Client: The target is the GTP-dependent dephospho-CoA kinase of Pyrobaculum arsenaticum, and the site spans helices, a stretch of strand and several loops.

Its sequence is: MTCYKLSRRRDLFAFPYPLTVWRDPPRSVEVVRDFVESYDIRHIYTVGDVVTRNFLEYGLAPTSVAVDEKTRRGIKVEGLGLYKRVIRVNNPPGYITEEAWAAVEEAVEGGVLIKVDGEEDMLSLAFIKLAPPRSVVAYGHYLGALVAIPVDWYRDSILRLFNYLEQCQQKA

The starting antibody Fv is: VH: EVQLLESGGDLVQPGGSLRLSCAASGFTFSSYAMSWVRQAPGKGLEWVSAISGSGGKTYYADSVKGRFTISRDNSQNTLYLQMNSLRVEDTAVYICAKDMMSVYGYFDYWGQGTLVTVSS VL: DIQMTQSPSSLSASVGDRVTITCRASQGIRSWLAWFQQKPGKAPKSLIYAASKLEDKVPTQFSGSGSGTDFTLTISSLQPEDFATYYCQQSAEYPFTFGGGTKVEIK

This is the structural model for those sequences.
Amino acid sequence: MTCYKLSRRRDLFAFPYPLTVWRDPPRSVEVVRDFVESYDIRHIYTVGDVVTRNFLEYGLAPTSVAVDEKTRRGIKVEGLGLYKRVIRVNNPPGYITEEAWAAVEEAVEGGVLIKVDGEEDMLSLAFIKLAPPRSVVAYGHYLGALVAIPVDWYRDSILRLFNYLEQCQQKA
Amino acid sequence: EVQLLESGGDLVQPGGSLRLSCAASGFTFSSYAMSWVRQAPGKGLEWVSAISGSGGKTYYADSVKGRFTISRDNSQNTLYLQMNSLRVEDTAVYICAKDMMSVYGYFDYWGQGTLVTVSS
Amino acid sequence: DIQMTQSPSSLSASVGDRVTITCRASQGIRSWLAWFQQKPGKAPKSLIYAASKLEDKVPTQFSGSGSGTDFTLTISSLQPEDFATYYCQQSAEYPFTFGGGTKVEIK
């Protein structure tokens, strides 16, 4: 039973961790593609509707994705039909719920679309913890950059953020 | 809707060369890694080569390394295999396979293949 | 290179039989294994990816299980259209390698 709740130091969760790409798409995706090919990355996970759309549209299909689909009607993510396993979870802001965690455990194996009711942004931490070697986890920074975390280099540093989460209690 | 159509298989002498093509449609070709897989008559499947979606990384089985070159033209949605210094043991049906992901090794769609026969 | 050992190499069975095919990897591959079906003169067809996930439109008599080094494809009740050759394939590292195949024949 794994559930986490953001408790303090919210500023550290907004820090633009490496690799942060300050470019507009498609250039932002091209930078990640160059990295993926140069370092033999085998798994790409995207968290968020905009980053997922950009990766699918500009030629870097993710292994699994997490989206909330609550963005305005003008944002359409094409290509989601290629994910044959769809998992729906509830995830309130500032949480990684038990069901969201379990969904990410499945998603790191590939071929999964997680549809989040609530906010999906904290799921990037679950992906970073659970992803296999040779993985990149990508999400959007609130200032407009693309953050792409190569877990082989930065997992341990970013997992220190779990010190600022509390174990939440879940009803069975 | 995904279609992969191979062509260019032929009868060729040992030491000869041949270029195979695979025309792709029904998906964003540049988003996916592609592979060639071969099957000798009456035998099992053998992976031959793979290429990343951009074409920037290539991989080869030891049995063909140095003799075969995989390439792709993303503007023409076409995958290629240049086969040089062909040997009798290269005789097989060569099959084009689409990777399910950009760098992941699950082949979700296959072509019908093109026969390459290497004999005197 | 990761060697894939598939057994049996062939079997004879009747419609309605339960069939199991095993595949063993020479080193751990987590769940990065696929199963394919191939009928004579036809292209391979993907059945299962990630060891246990059914591909779209694959009939429910097919199931996959296992992780690490030992994997199983199960056909719970063999149908007439299931007489074919079956291959496992590891996707953990290049070069990708296939098992030797299992031919399922009508008894």

Consultant: Every structure and binding outcome here comes from computation rather than experiment. Numbering runs sequentially along each chain, with no antibody scheme.

Client: Can you tell me whether heavy S102→Y improves or worsens binding?

Consultant: It improves predicted binding and becomes the working design. The start has no reliable pose to compare, but the tyrosine lies against target R33, E37, G59 and L60, hydrogen-bonds to E37 and pairs backbones with A61. Its ring probably covers surface that serine cannot reach.

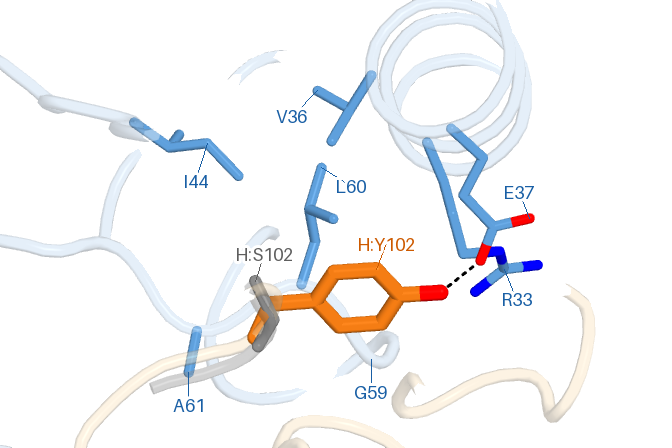
Heavy S102→Y, old side chain gray and new orange, with target residues including R33, E37, L60 and A61 in blue. Only one of the repeated predictions is pictured each time, with dashes for its possible hydrogen bonds; some don't hold up in repeat predictions, and the text doesn't count them.

Client: Judge heavy M101→E / heavy Y102→V / light K53→I: does binding drop?

Consultant: Yes, predicted binding drops sharply, and no dependable pose remains. The step removes the tyrosine ring, the methionine against target T63 and the lysine salt-bridged to target E109. Any of these losses could be responsible.

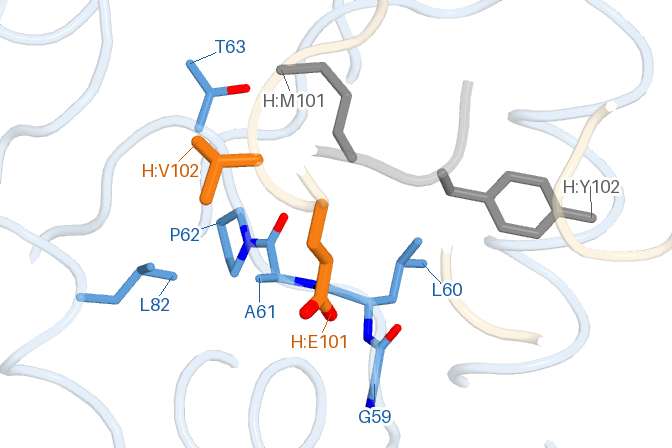
Heavy M101→E / heavy Y102→V near target L60, A61 and T63, with the old binder laid onto the new pose.

Client: Is heavy M101→W / heavy Y104→E / heavy Y109→D tolerated without loss of affinity?

Consultant: No, modelled affinity falls. Tryptophan reaches beyond target T63 to P62 and Y83, and glutamate turns packing against target R42 into a salt bridge. However, aspartate gives up heavy Y109's contacts with target L82 and K84, and some packing elsewhere disappears. The losses may outweigh the gains, so the working design stays.

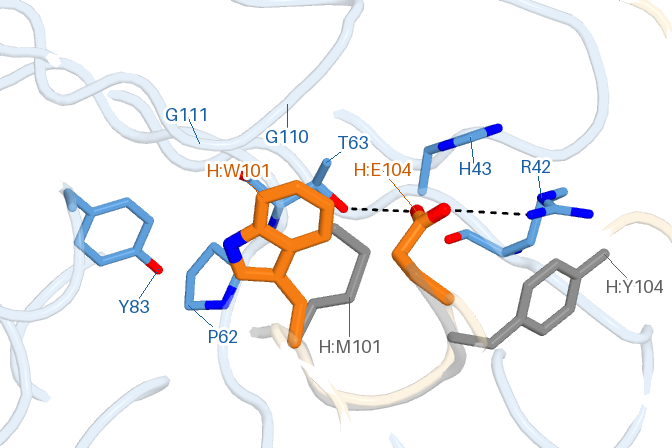
Heavy M101→W / heavy Y104→E beside target R42, H43, T63 and Y83.

Client: Does heavy Y32→I / light D56→Y / light S91→Q reduce binding?

Consultant: Yes, it greatly reduces predicted binding, leaving no credible pose. Beforehand, heavy Y32 rests on target A61 and L82, light D56 grazes target K84, and light S91's backbone bonds to target R42. Losing the ring may matter, but this step cannot separate the causes.

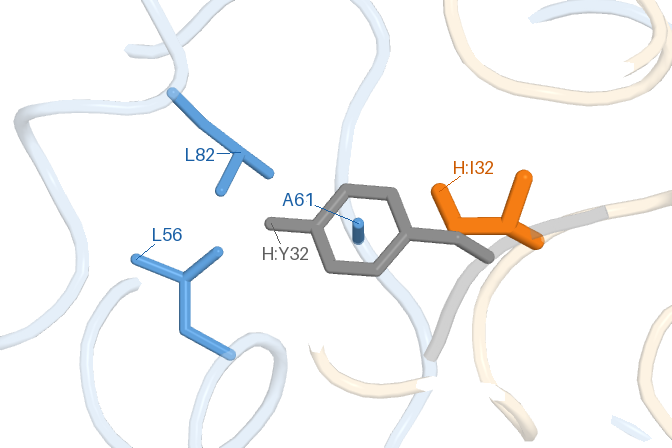
Heavy Y32→I near target L56, A61 and L82.

Client: Could heavy M101→F / heavy V103→F / light A92→E cost the binder some grip?

Consultant: No, the predicted grip tightens greatly, and all three enter the working design. Where methionine meets only target T63, heavy F101 also meets P62, Y83 and G111. Heavy F103 replaces valine's glancing contacts with packing against target V36, E37 and R42. Light E92 adds a salt bridge to target R134. Fuller packing and charge pairing plausibly share the credit.

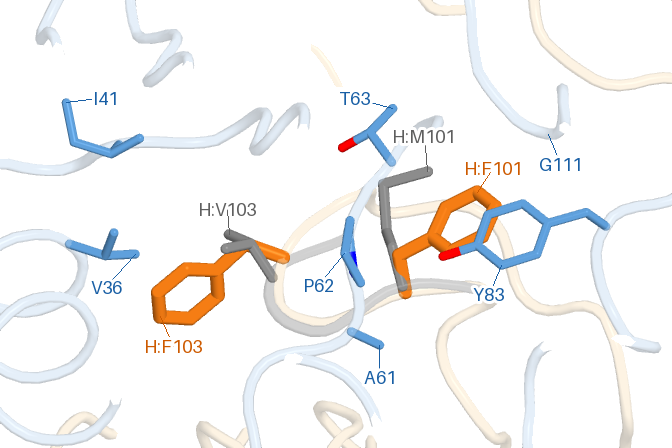
Heavy M101→F / heavy V103→F among target V36, P62, T63 and Y83.

Client: Does heavy M100→Y improve or worsen binding?

Consultant: Neither; the prediction looks neutral, so it is not adopted. Tyrosine keeps methionine's contact with target K84 and adds L82. Heavy K57 and Y59 gain bonds to target D40, but heavy S31 loses its bonds to the target backbone, perhaps an even trade.

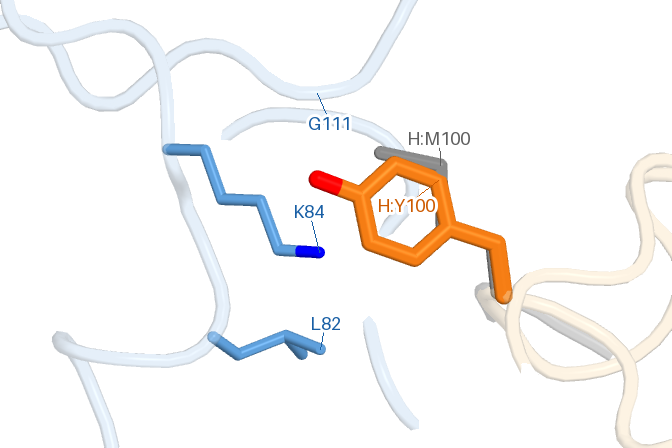
Heavy M100→Y beside target L82, K84 and G111.

Client: Judge heavy D108→Y: does binding drop?

Consultant: Yes, probably, though the prediction is uncertain, and aspartate stays. Tyrosine leans on target K84, which aspartate only brushes, while heavy Y102 shifts its packing from target E37 to V36. These contacts do not clearly explain a decline.

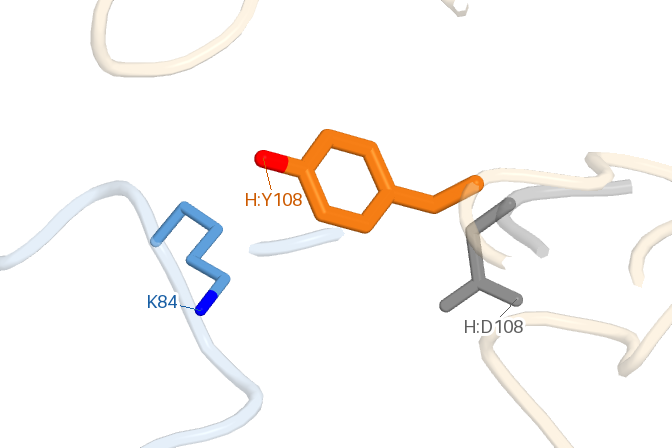
Heavy D108→Y next to target K84.

Client: Is heavy M100→W tolerated without loss of affinity?

Consultant: Yes, and predicted affinity even improves, so it joins the working design. Tryptophan keeps target K84, adds packing against L82 and G111, and hydrogen-bonds to L82's backbone. The surrounding shifts match those with tyrosine, suggesting that the advantage lies in the larger ring and its NH, which can donate to a backbone carbonyl.

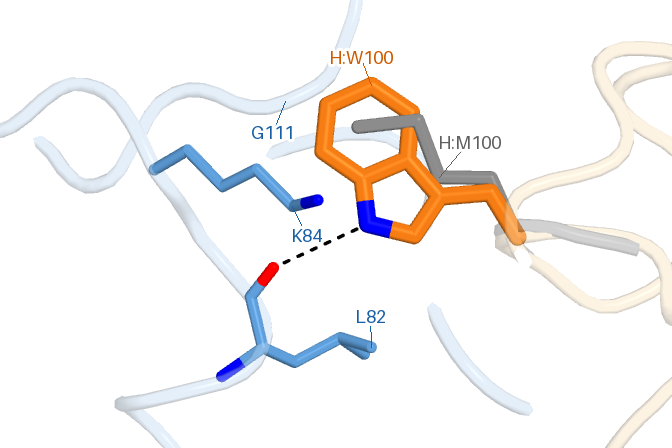
Heavy M100→W beside target L82, K84 and G111.

Client: Does heavy W100→D / light S91→D reduce binding?

Consultant: Yes, computed binding falls steeply, with no trustworthy pose. A small, charged aspartate seems a poor replacement for the ring against target L82, K84 and G111. The light substitution, at a position whose backbone bonds to target R42, may also contribute.

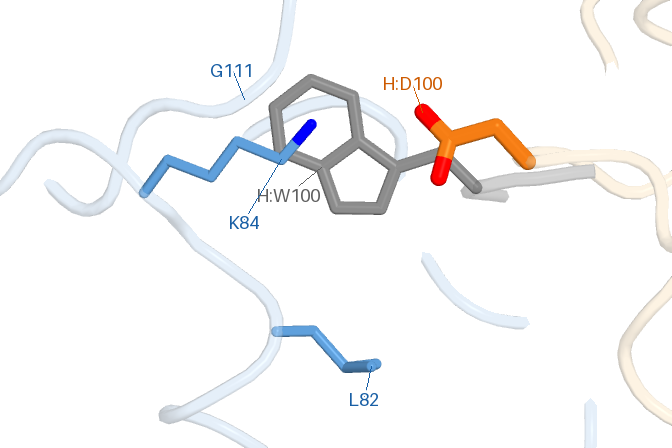
Heavy W100→D beside target L82, K84 and G111.

Client: Could heavy S54→K / light S91→F loosen the grip?

Consultant: No, the modelled grip stays about as before, and neither is kept. Serine at heavy 54 hydrogen-bonds to target E37; lysine still engages E37 and adds a salt bridge to target D34. Heavy K57 loses its bridge to target D40, possibly cancelling the gain. Light F91 retains the backbone bond to target R42.

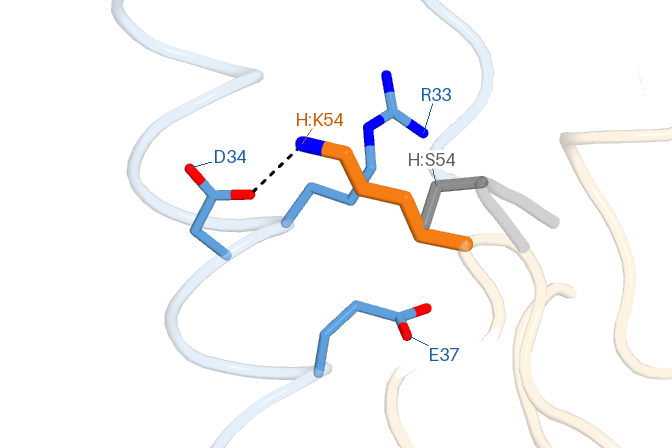
Heavy S54→K near target R33, D34 and E37.

Client: Can you tell me whether light S91→Y / light E93→D improves or worsens binding?

Consultant: It slightly improves predicted binding, and both carry forward. Glutamate only skims target R42 and R134, whereas the shorter aspartate forms a salt bridge with R134. Tyrosine keeps serine's backbone bond to target R42. The bridge is a plausible cause, although neither substitution is assessed alone.

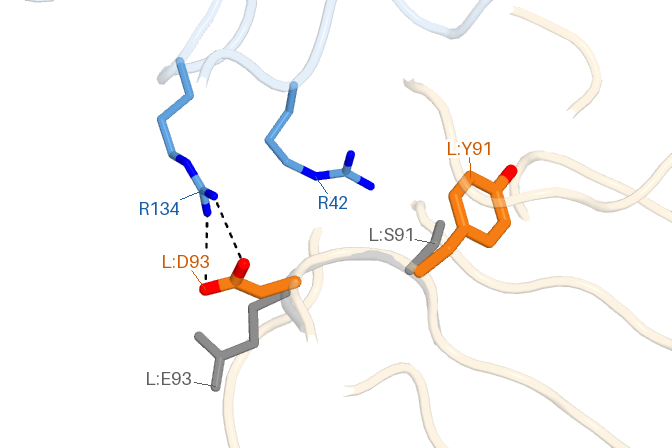
Light S91→Y / light E93→D with target R42 and R134.

Client: Judge heavy F101→S / heavy Y102→L: does binding drop?

Consultant: Yes, the predicted drop is large. Serine bonds to the backbone of target A61 but forfeits phenylalanine's packing against P62, T63, L82, Y83 and G111. Leucine finds target V36, I44 and L60 but lacks tyrosine's bonds to E37 and A61. Heavy W100 also loses its hydrogen bond, suggesting that these neighbours help position one another.

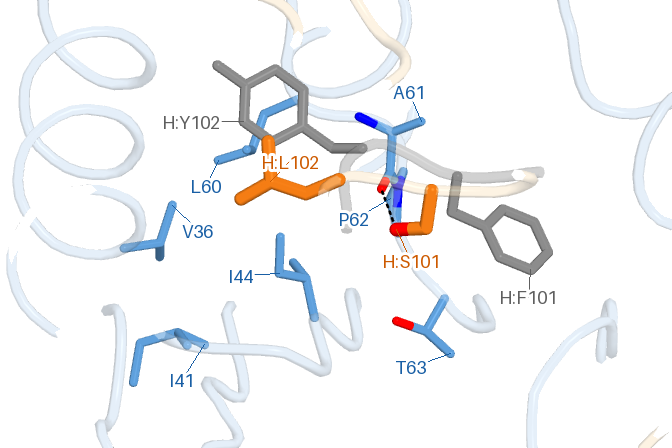
Heavy F101→S / heavy Y102→L among target V36, I44, L60, A61 and T63.

Client: Is heavy F103→Y / light E55→D tolerated without loss of affinity?

Consultant: Yes, with expected affinity about unchanged, so the working design stands. Tyrosine keeps the packing against target V36 and E37, though not R42, and aspartate preserves the salt bridge to target K84. Conserving the ring and the charge appears sufficient.

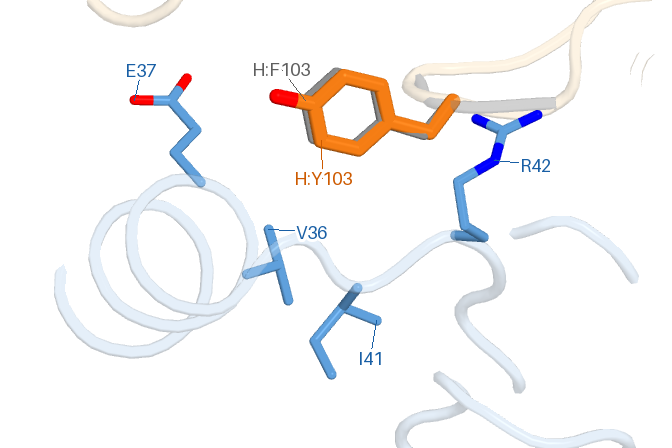
Heavy F103→Y near target V36, E37, I41 and R42.

Client: Does heavy S54→N / heavy F101→L reduce binding?

Consultant: No, predicted binding holds, though neither is adopted. Asparagine loses serine's hydrogen bond to target E37. Leucine keeps target T63, L82 and Y83, exchanging P62 and G111 for A61, so a nonaromatic hydrophobic side chain can apparently serve here.

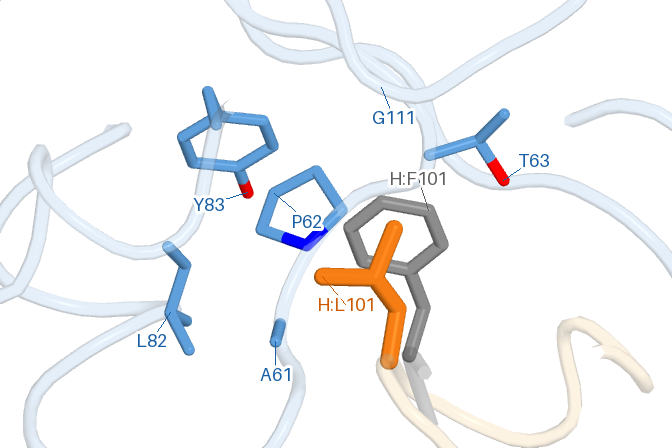
Heavy F101→L among target A61, T63, L82 and Y83.

Client: Which design ranks best overall?

Consultant: The one carrying heavy M100→W / M101→F / S102→Y / V103→F and light S91→Y / A92→E / E93→D. It has a confidently modelled interface and is predicted to bind far better than the start.

Its sequence is: VH: EVQLLESGGDLVQPGGSLRLSCAASGFTFSSYAMSWVRQAPGKGLEWVSAISGSGGKTYYADSVKGRFTISRDNSQNTLYLQMNSLRVEDTAVYICAKDWFYFYGYFDYWGQGTLVTVSS VL: DIQMTQSPSSLSASVGDRVTITCRASQGIRSWLAWFQQKPGKAPKSLIYAASKLEDKVPTQFSGSGSGTDFTLTISSLQPEDFATYYCQQYEDYPFTFGGGTKVEIK

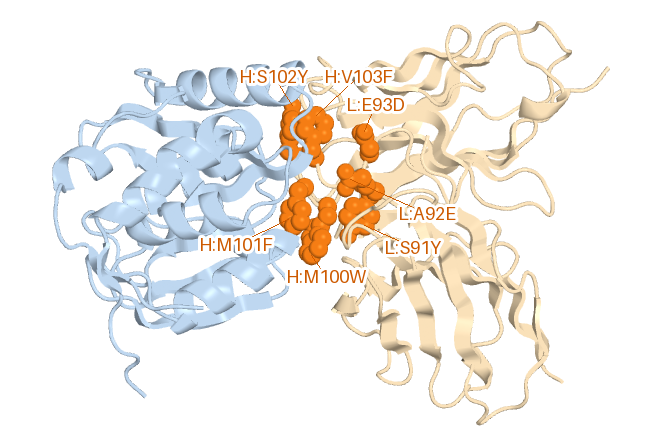
The whole final complex, target pale blue and binder pale orange, with side chains that differ from the start as orange spheres.

Client: What does this target want from a binder?

Consultant: The predictions favor bulky, mostly aromatic side chains across heavy 100 to 104. The clearest cases are tryptophan at 100, against target L82 and K84, and tyrosine at 102, against target E37 and L60, each combining packing with hydrogen bonding. Grouped substitutions support phenylalanine or leucine at heavy 101, by target T63 and Y83, and phenylalanine or tyrosine at heavy 103, by target V36.

Around that core, they favor complementary charges: light-chain acids facing target K84 and R134, and light K53 facing target E106 and E109. They disfavor variants that put small or acidic residues at heavy 100 to 102, and suggest caution in replacing heavy Y32, Y104 or Y109, although all that evidence comes from combined substitutions. An added salt bridge may bring no predicted gain when existing contacts are lost with it.